Researcher: The target is the BON domain-containing protein from Devosia pacifica: MRGGQPEKCISSRERAMRDMVMSAVRSKIARDRLRCDQVIISGRPMLTKYRERILRGEFENISLRRSILIADAVGVQIDLQVAA

The starting antibody Fv, numbered sequentially along each chain, is: VH: EVQLVESGPALVKPTQTLTLTCSFSGFSLSTSDMIASWIRQPPGKALEWLALILEVSGLIYITYSSSLKTRLTISKDTSKSQVVLTMTNMDPVDTATYYCARAQSERTLFDYSFDLWGRGTLVTVSS VL: QPVLTQPPSASGTPGQRVTISCSGSSSYSGGNDASWYQQVPGTAPKLLIYGNNKRPSGVPDRFSGSKSATSASLAISGLQSEDEADYYCAAVDISLDYQSVFGGGTKLTVL

Modeller: All structures and outcomes here are computed predictions, with no experimental confirmation.

Researcher: As a first step, does VL G31Y weaken or strengthen the predicted grip on the target?

Modeller: It strengthens it greatly. The glycine in CDR-L1 only grazes target R26, whereas tyrosine hydrogen-bonds to target E52 and rests against L55 and R56. Its ring and hydroxyl probably reach a surface that glycine cannot. This variant becomes the parent sequence, the best so far and the basis for further edits.

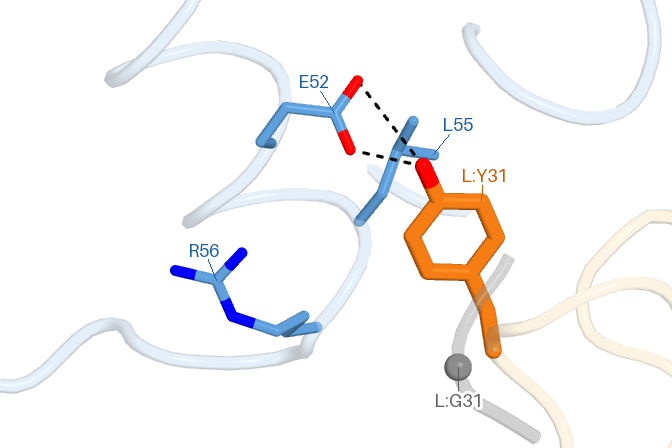
VL G31Y near target E52, L55 and R56, with the old side chain gray, the new one orange and target residues blue. Dashes in these pictures mark polar contacts in a single prediction; some don't hold up in repeat predictions, and the text doesn't count them.

Researcher: How would VL Y31I fare against the parent sequence?

Modeller: Likely worse, so tyrosine stays. Isoleucine keeps no steady contact with target E52, L55 or R56, suggesting that a shorter hydrophobic side chain cannot stand in for tyrosine.

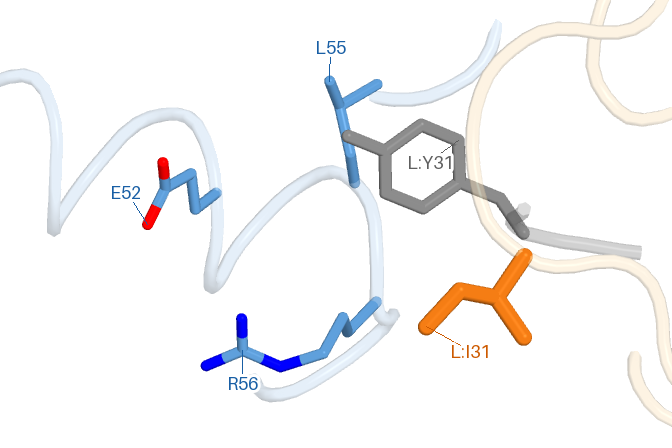
VL Y31I with target E52, L55 and R56.

Researcher: Does VH S57A/VL V92L lose predicted affinity?

Modeller: Yes, a great deal, and both edits are dropped. In CDR-H2, alanine still contacts target R13 but lacks serine's hydrogen bond to the target S12 backbone. VL position 92 has no steady contact either way, while VL Y31 loses its contacts. The missing hydroxyl may matter, but neither edit is isolated.

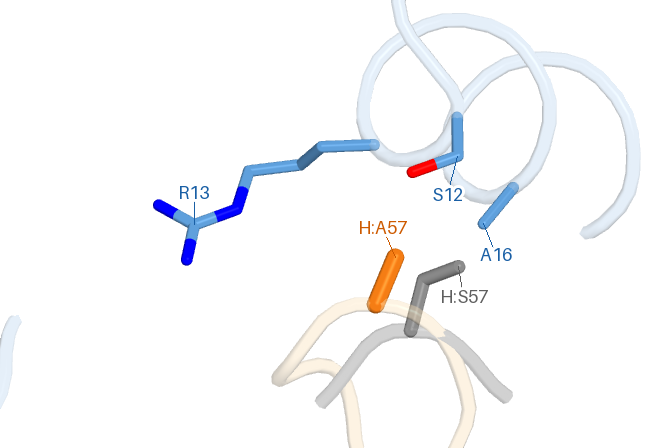
VH S57A with target S12, R13 and A16.

Researcher: Is predicted binding lower or higher after VL I94E?

Modeller: Much lower, so isoleucine stays. This CDR-L3 position keeps its contact with target R26 and its backbone hydrogen bond to target S27, and adds target A30. However, VL D97 loses its backbone bond to target S27. The site may prefer a nonpolar side chain, since partly burying a carboxylate is costly.

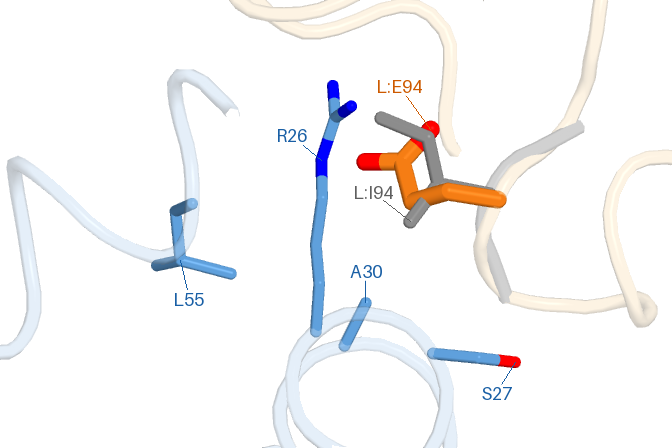
VL I94E with target R26, S27, A30 and L55.

Researcher: Does VH M34I/VL Y98N loosen or tighten the modelled grip?

Modeller: It loosens it sharply, and the pair is discarded. VL Y98 in CDR-L3 lies against target S23 and S27 and hydrogen-bonds to the S23 backbone, whereas asparagine only brushes S23. VL S95 and VL D97 lose contacts too. VH position 34 has no steady target contact, though an indirect effect remains possible.

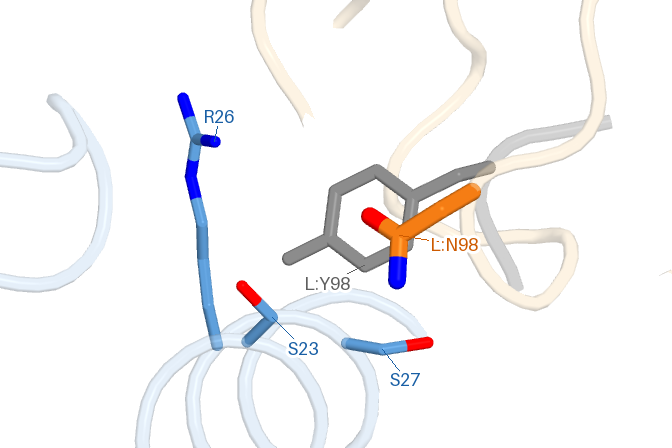
VL Y98N with target S23, R26 and S27.

Researcher: Were the binder to carry VH Y61F, how would it compare?

Modeller: Likely on par with the parent sequence, which is retained. Either ring in CDR-H2 sits against target M20, so the hydroxyl appears dispensable. Some VL contacts shift without a net benefit.

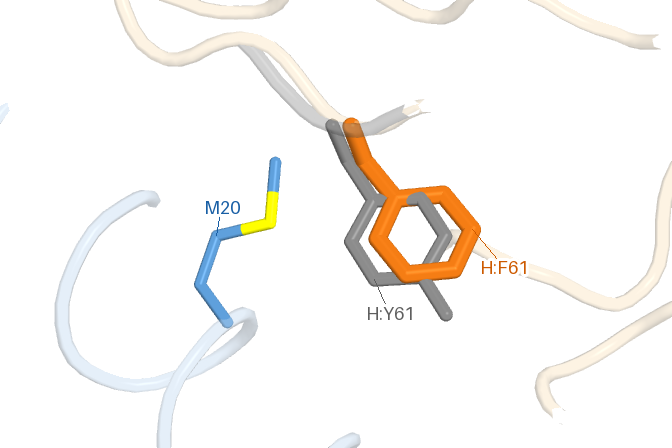
VH Y61F with target M20.

Researcher: Does the next step, VL I94W/D97E, cost predicted affinity?

Modeller: Yes, heavily, and neither edit is kept. Tryptophan preserves isoleucine's contacts and adds target A30 and L55. But glutamate loses aspartate's hydrogen bonds to target S27 and its salt bridge with target R31, and CDR-H3 contacts rearrange. The longer acid may fit poorly, or the bulky ring may displace the loop.

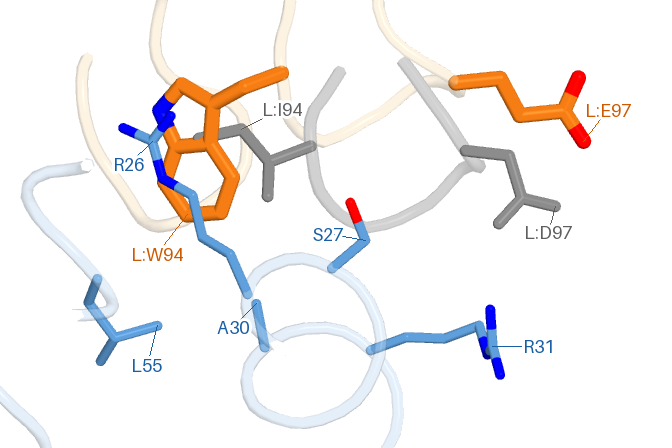
VL I94W/D97E with target R26, S27, A30, R31 and L55.

Researcher: Does computed binding fall or rise with VH R107D?

Modeller: It falls steeply, so arginine stays. This CDR-H3 arginine hydrogen-bonds to the target R56 backbone while sitting near the like charge of target R26. An acid might seem a better neighbor, but the variant has no reliably placed complex, so its contacts cannot explain the loss.

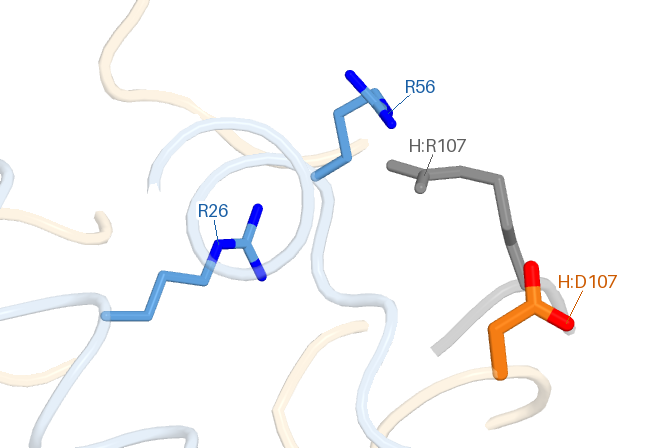
VH R107D with target R26 and R56.

Researcher: Does VH S57G/VL I94Y weaken or strengthen the expected grip?

Modeller: It weakens it greatly, leaving the parent sequence unchanged. Glycine gives up the hydrogen bonds to target S12 and R13. Tyrosine keeps isoleucine's contacts and adds target A30, while VL Y31 loses target E52 and L55. Losing serine again accompanies a decline, but either edit could be responsible.

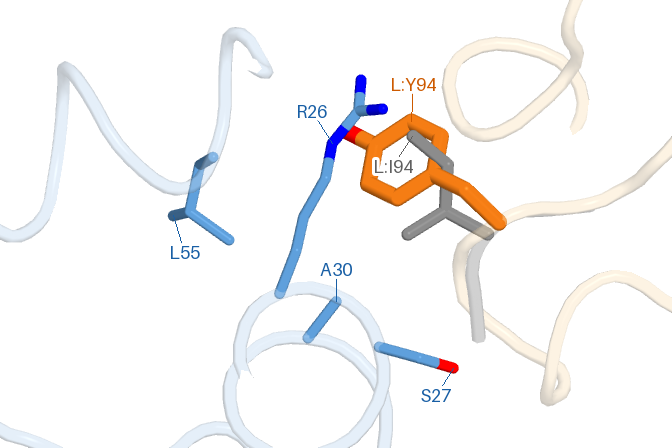
VL I94Y with target R26, S27, A30 and L55.

Researcher: How would VH V56L/L59W fare against the parent sequence?

Modeller: Likely far worse, so the pair is dropped. In CDR-H2, the new leucine sits more firmly on target A16, and tryptophan extends beyond target A16, M17 and M20 to R13, L80 and V82. Yet VH D111 loses its salt bridge with target R26, and VL D97 its backbone bond to target S27. The added bulk may shift the binder away from more valuable interactions.

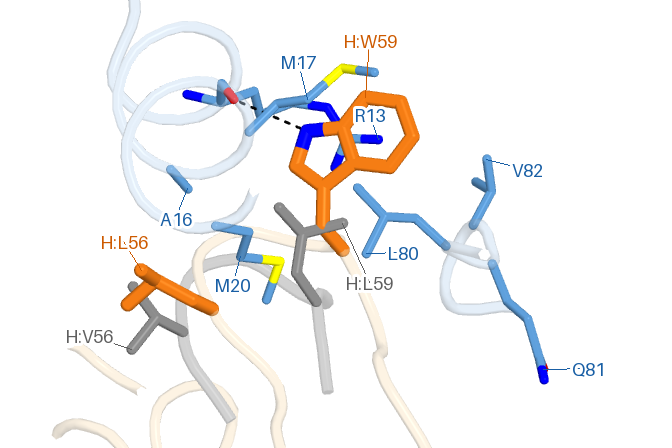
VH V56L/L59W with target R13, A16, M17, M20, L80, Q81 and V82.

Researcher: Does VL Y98P lose modelled affinity?

Modeller: Yes, by a wide margin, and it is rejected. Proline only skims target S23 and S27 and lacks tyrosine's hydrogen bond. VL S95 and VL D97 again lose contacts, suggesting that tyrosine also helps position CDR-L3.

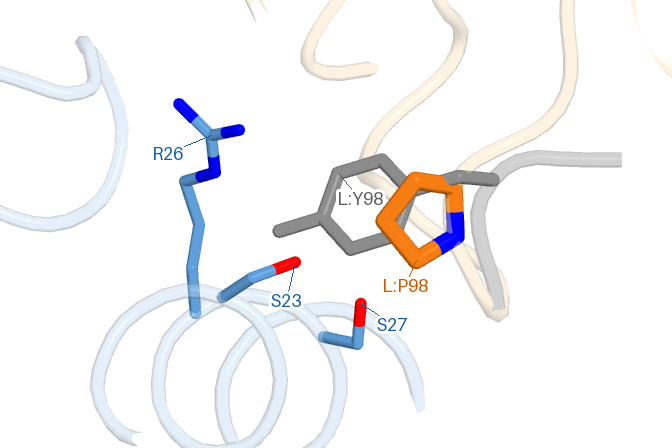
VL Y98P with target S23, R26 and S27.

Researcher: Is predicted binding lower or higher after VL Y98D?

Modeller: Much lower, so tyrosine stays. Aspartate hydrogen-bonds to target S23, but the ring's packing is gone and the same VL neighbors lose contacts. Together with asparagine and proline, this suggests that this stretch of target helix favors a broad aromatic side chain.

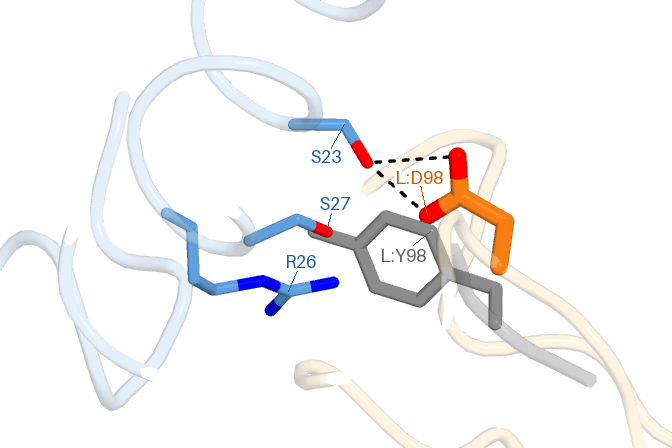
VL Y98D with target S23, R26 and S27.

Researcher: Does VH Y61I/VL S95A loosen or tighten the predicted grip?

Modeller: It loosens it, and neither edit carries forward. Isoleucine still meets target M20, while alanine keeps target A30 but loses R31. VL Y28 gains contacts without making up the difference. These changes do not single out a cause.

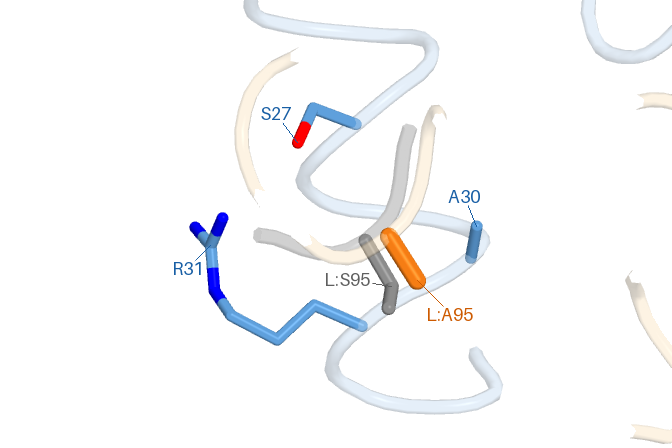
VL S95A with target S27, A30 and R31.

Researcher: Were the binder to carry VH E106Y/T108S, how would it compare?

Modeller: Likely better, and it becomes the parent sequence. In CDR-H3, serine keeps threonine's contact with target G57 and adds F59, while VH position 106 has no steady contact before or after. VH R107 now also rests on target G57, and VH L109 gains target A16 and a backbone hydrogen bond to target D19. The loop may seat better, through either edit or both, even though VL Y31 loses its contacts.

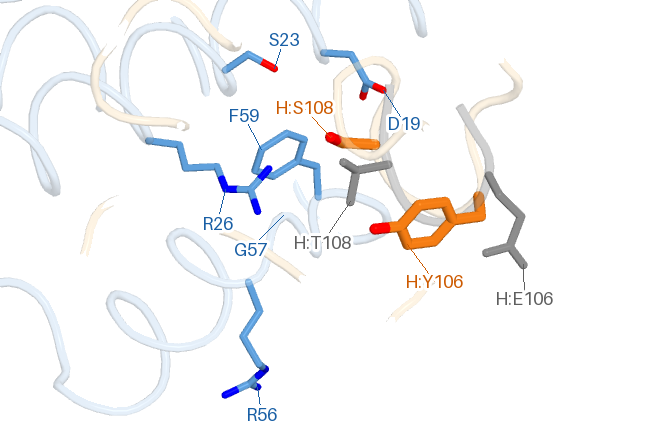
VH E106Y/T108S with target D19, S23, R26, R56, G57 and F59.

Researcher: Does the next step, VH S108G/D111K, cost predicted affinity?

Modeller: Yes, a great deal, and both edits are discarded. Glycine leaves target G57 and F59. Lysine reaches the target R56 backbone but replaces the salt bridge to target R26 with a like-charge pairing, and VH R107 swaps its contacts for a salt bridge with target E60. Repulsion and a looser loop are both plausible causes.

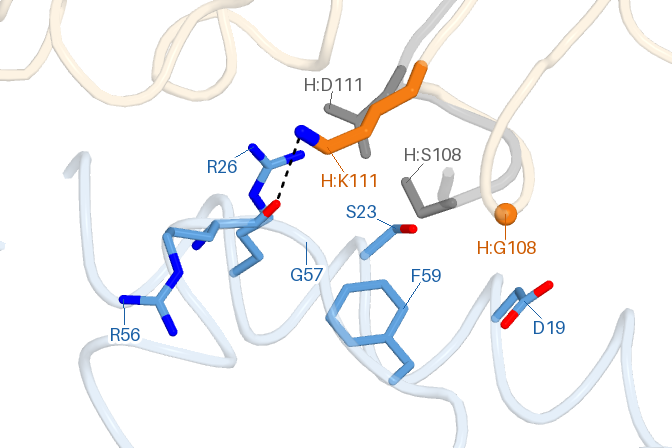
VH S108G/D111K with target D19, S23, R26, R56, G57 and F59.

Researcher: Does computed binding fall or rise with VH R107Q/S108H?

Modeller: It falls, so the parent sequence stands. Glutamine removes the like charge near target R26 and bonds to the target R56 and G57 backbones. Histidine keeps serine's contacts and hydrogen-bonds to target R26. VL Y31 regains contacts, though VL Y98 loses target S27. These mostly favorable-looking changes do not explain the decline.

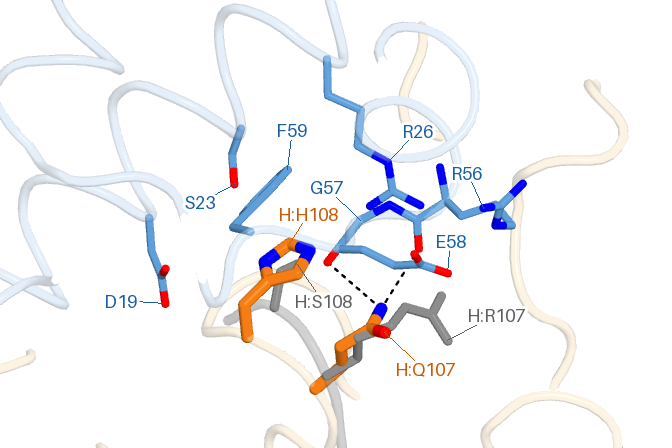
VH R107Q/S108H with target D19, S23, R26, R56, G57, E58 and F59.

Researcher: Does VH L109I/F110W weaken or strengthen the predicted grip?

Modeller: It weakens it greatly, and the pair is dropped. In CDR-H3, isoleucine still touches target D19 but loses the backbone bond to it and the contact with target A16. Tryptophan keeps target S23 but loses M20. Shape seems to matter beyond hydrophobicity, although the two effects cannot be separated.

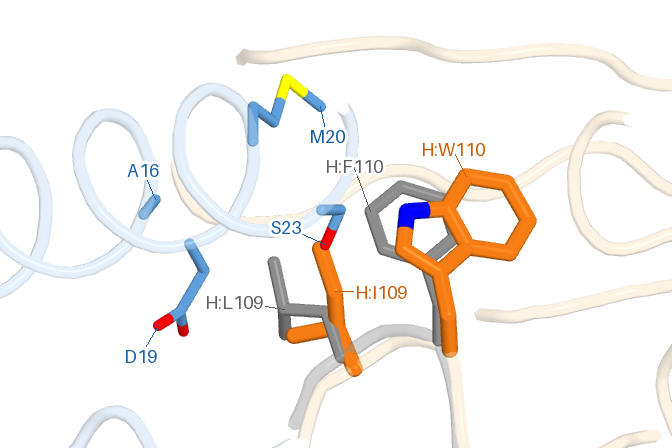
VH L109I/F110W with target A16, D19, M20 and S23.

Researcher: Which design is best overall?

Modeller: The one carrying VL G31Y and VH E106Y/T108S, predicted to bind far better than the start, with a confidently modelled interface: VH: EVQLVESGPALVKPTQTLTLTCSFSGFSLSTSDMIASWIRQPPGKALEWLALILEVSGLIYITYSSSLKTRLTISKDTSKSQVVLTMTNMDPVDTATYYCARAQSYRSLFDYSFDLWGRGTLVTVSS VL: QPVLTQPPSASGTPGQRVTISCSGSSSYSGYNDASWYQQVPGTAPKLLIYGNNKRPSGVPDRFSGSKSATSASLAISGLQSEDEADYYCAAVDISLDYQSVFGGGTKLTVL

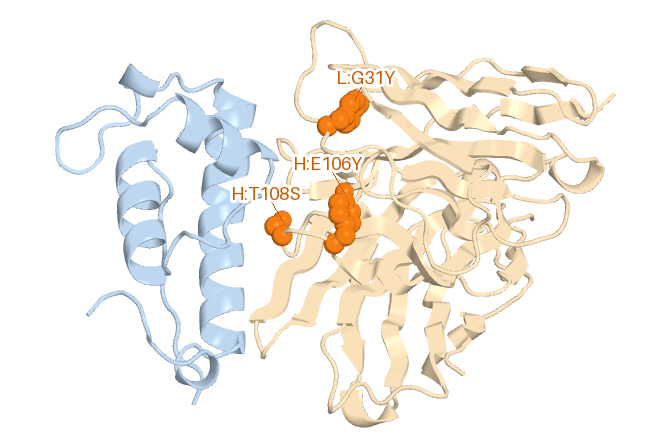
The final complex, with the target pale blue, the binder pale orange and side chains that differ from the start as orange spheres.

Researcher: What does this target want from a binder?

Modeller: The predictions favor fitted hydrophobic side chains along the target helix from A16 to S23: VH L59, VH L109, VH F110 and tyrosine or phenylalanine at VH 61, with VH S57 beside target R13. Farther along, they favor an acid at VH 111 for target R26, isoleucine at VL 94 and tyrosine at VL 98, with VL S95 meeting target A30 and R31. VH R107 and VH S108 cover the target surface around G57. Tyrosine is preferred at VL 31, although neither it nor VL D97 keeps a steady contact in the final complex.

The predictions disfavor acids at VH 107, VL 94 and VL 98, and proline at VL 98. Less certainly, because those edits come in pairs, they disfavor lysine at VH 111, removing the serine at VH 57, and larger rings at VH 59, VH 110 or VL 94. They favor preserving the existing fit over adding contacts at its expense.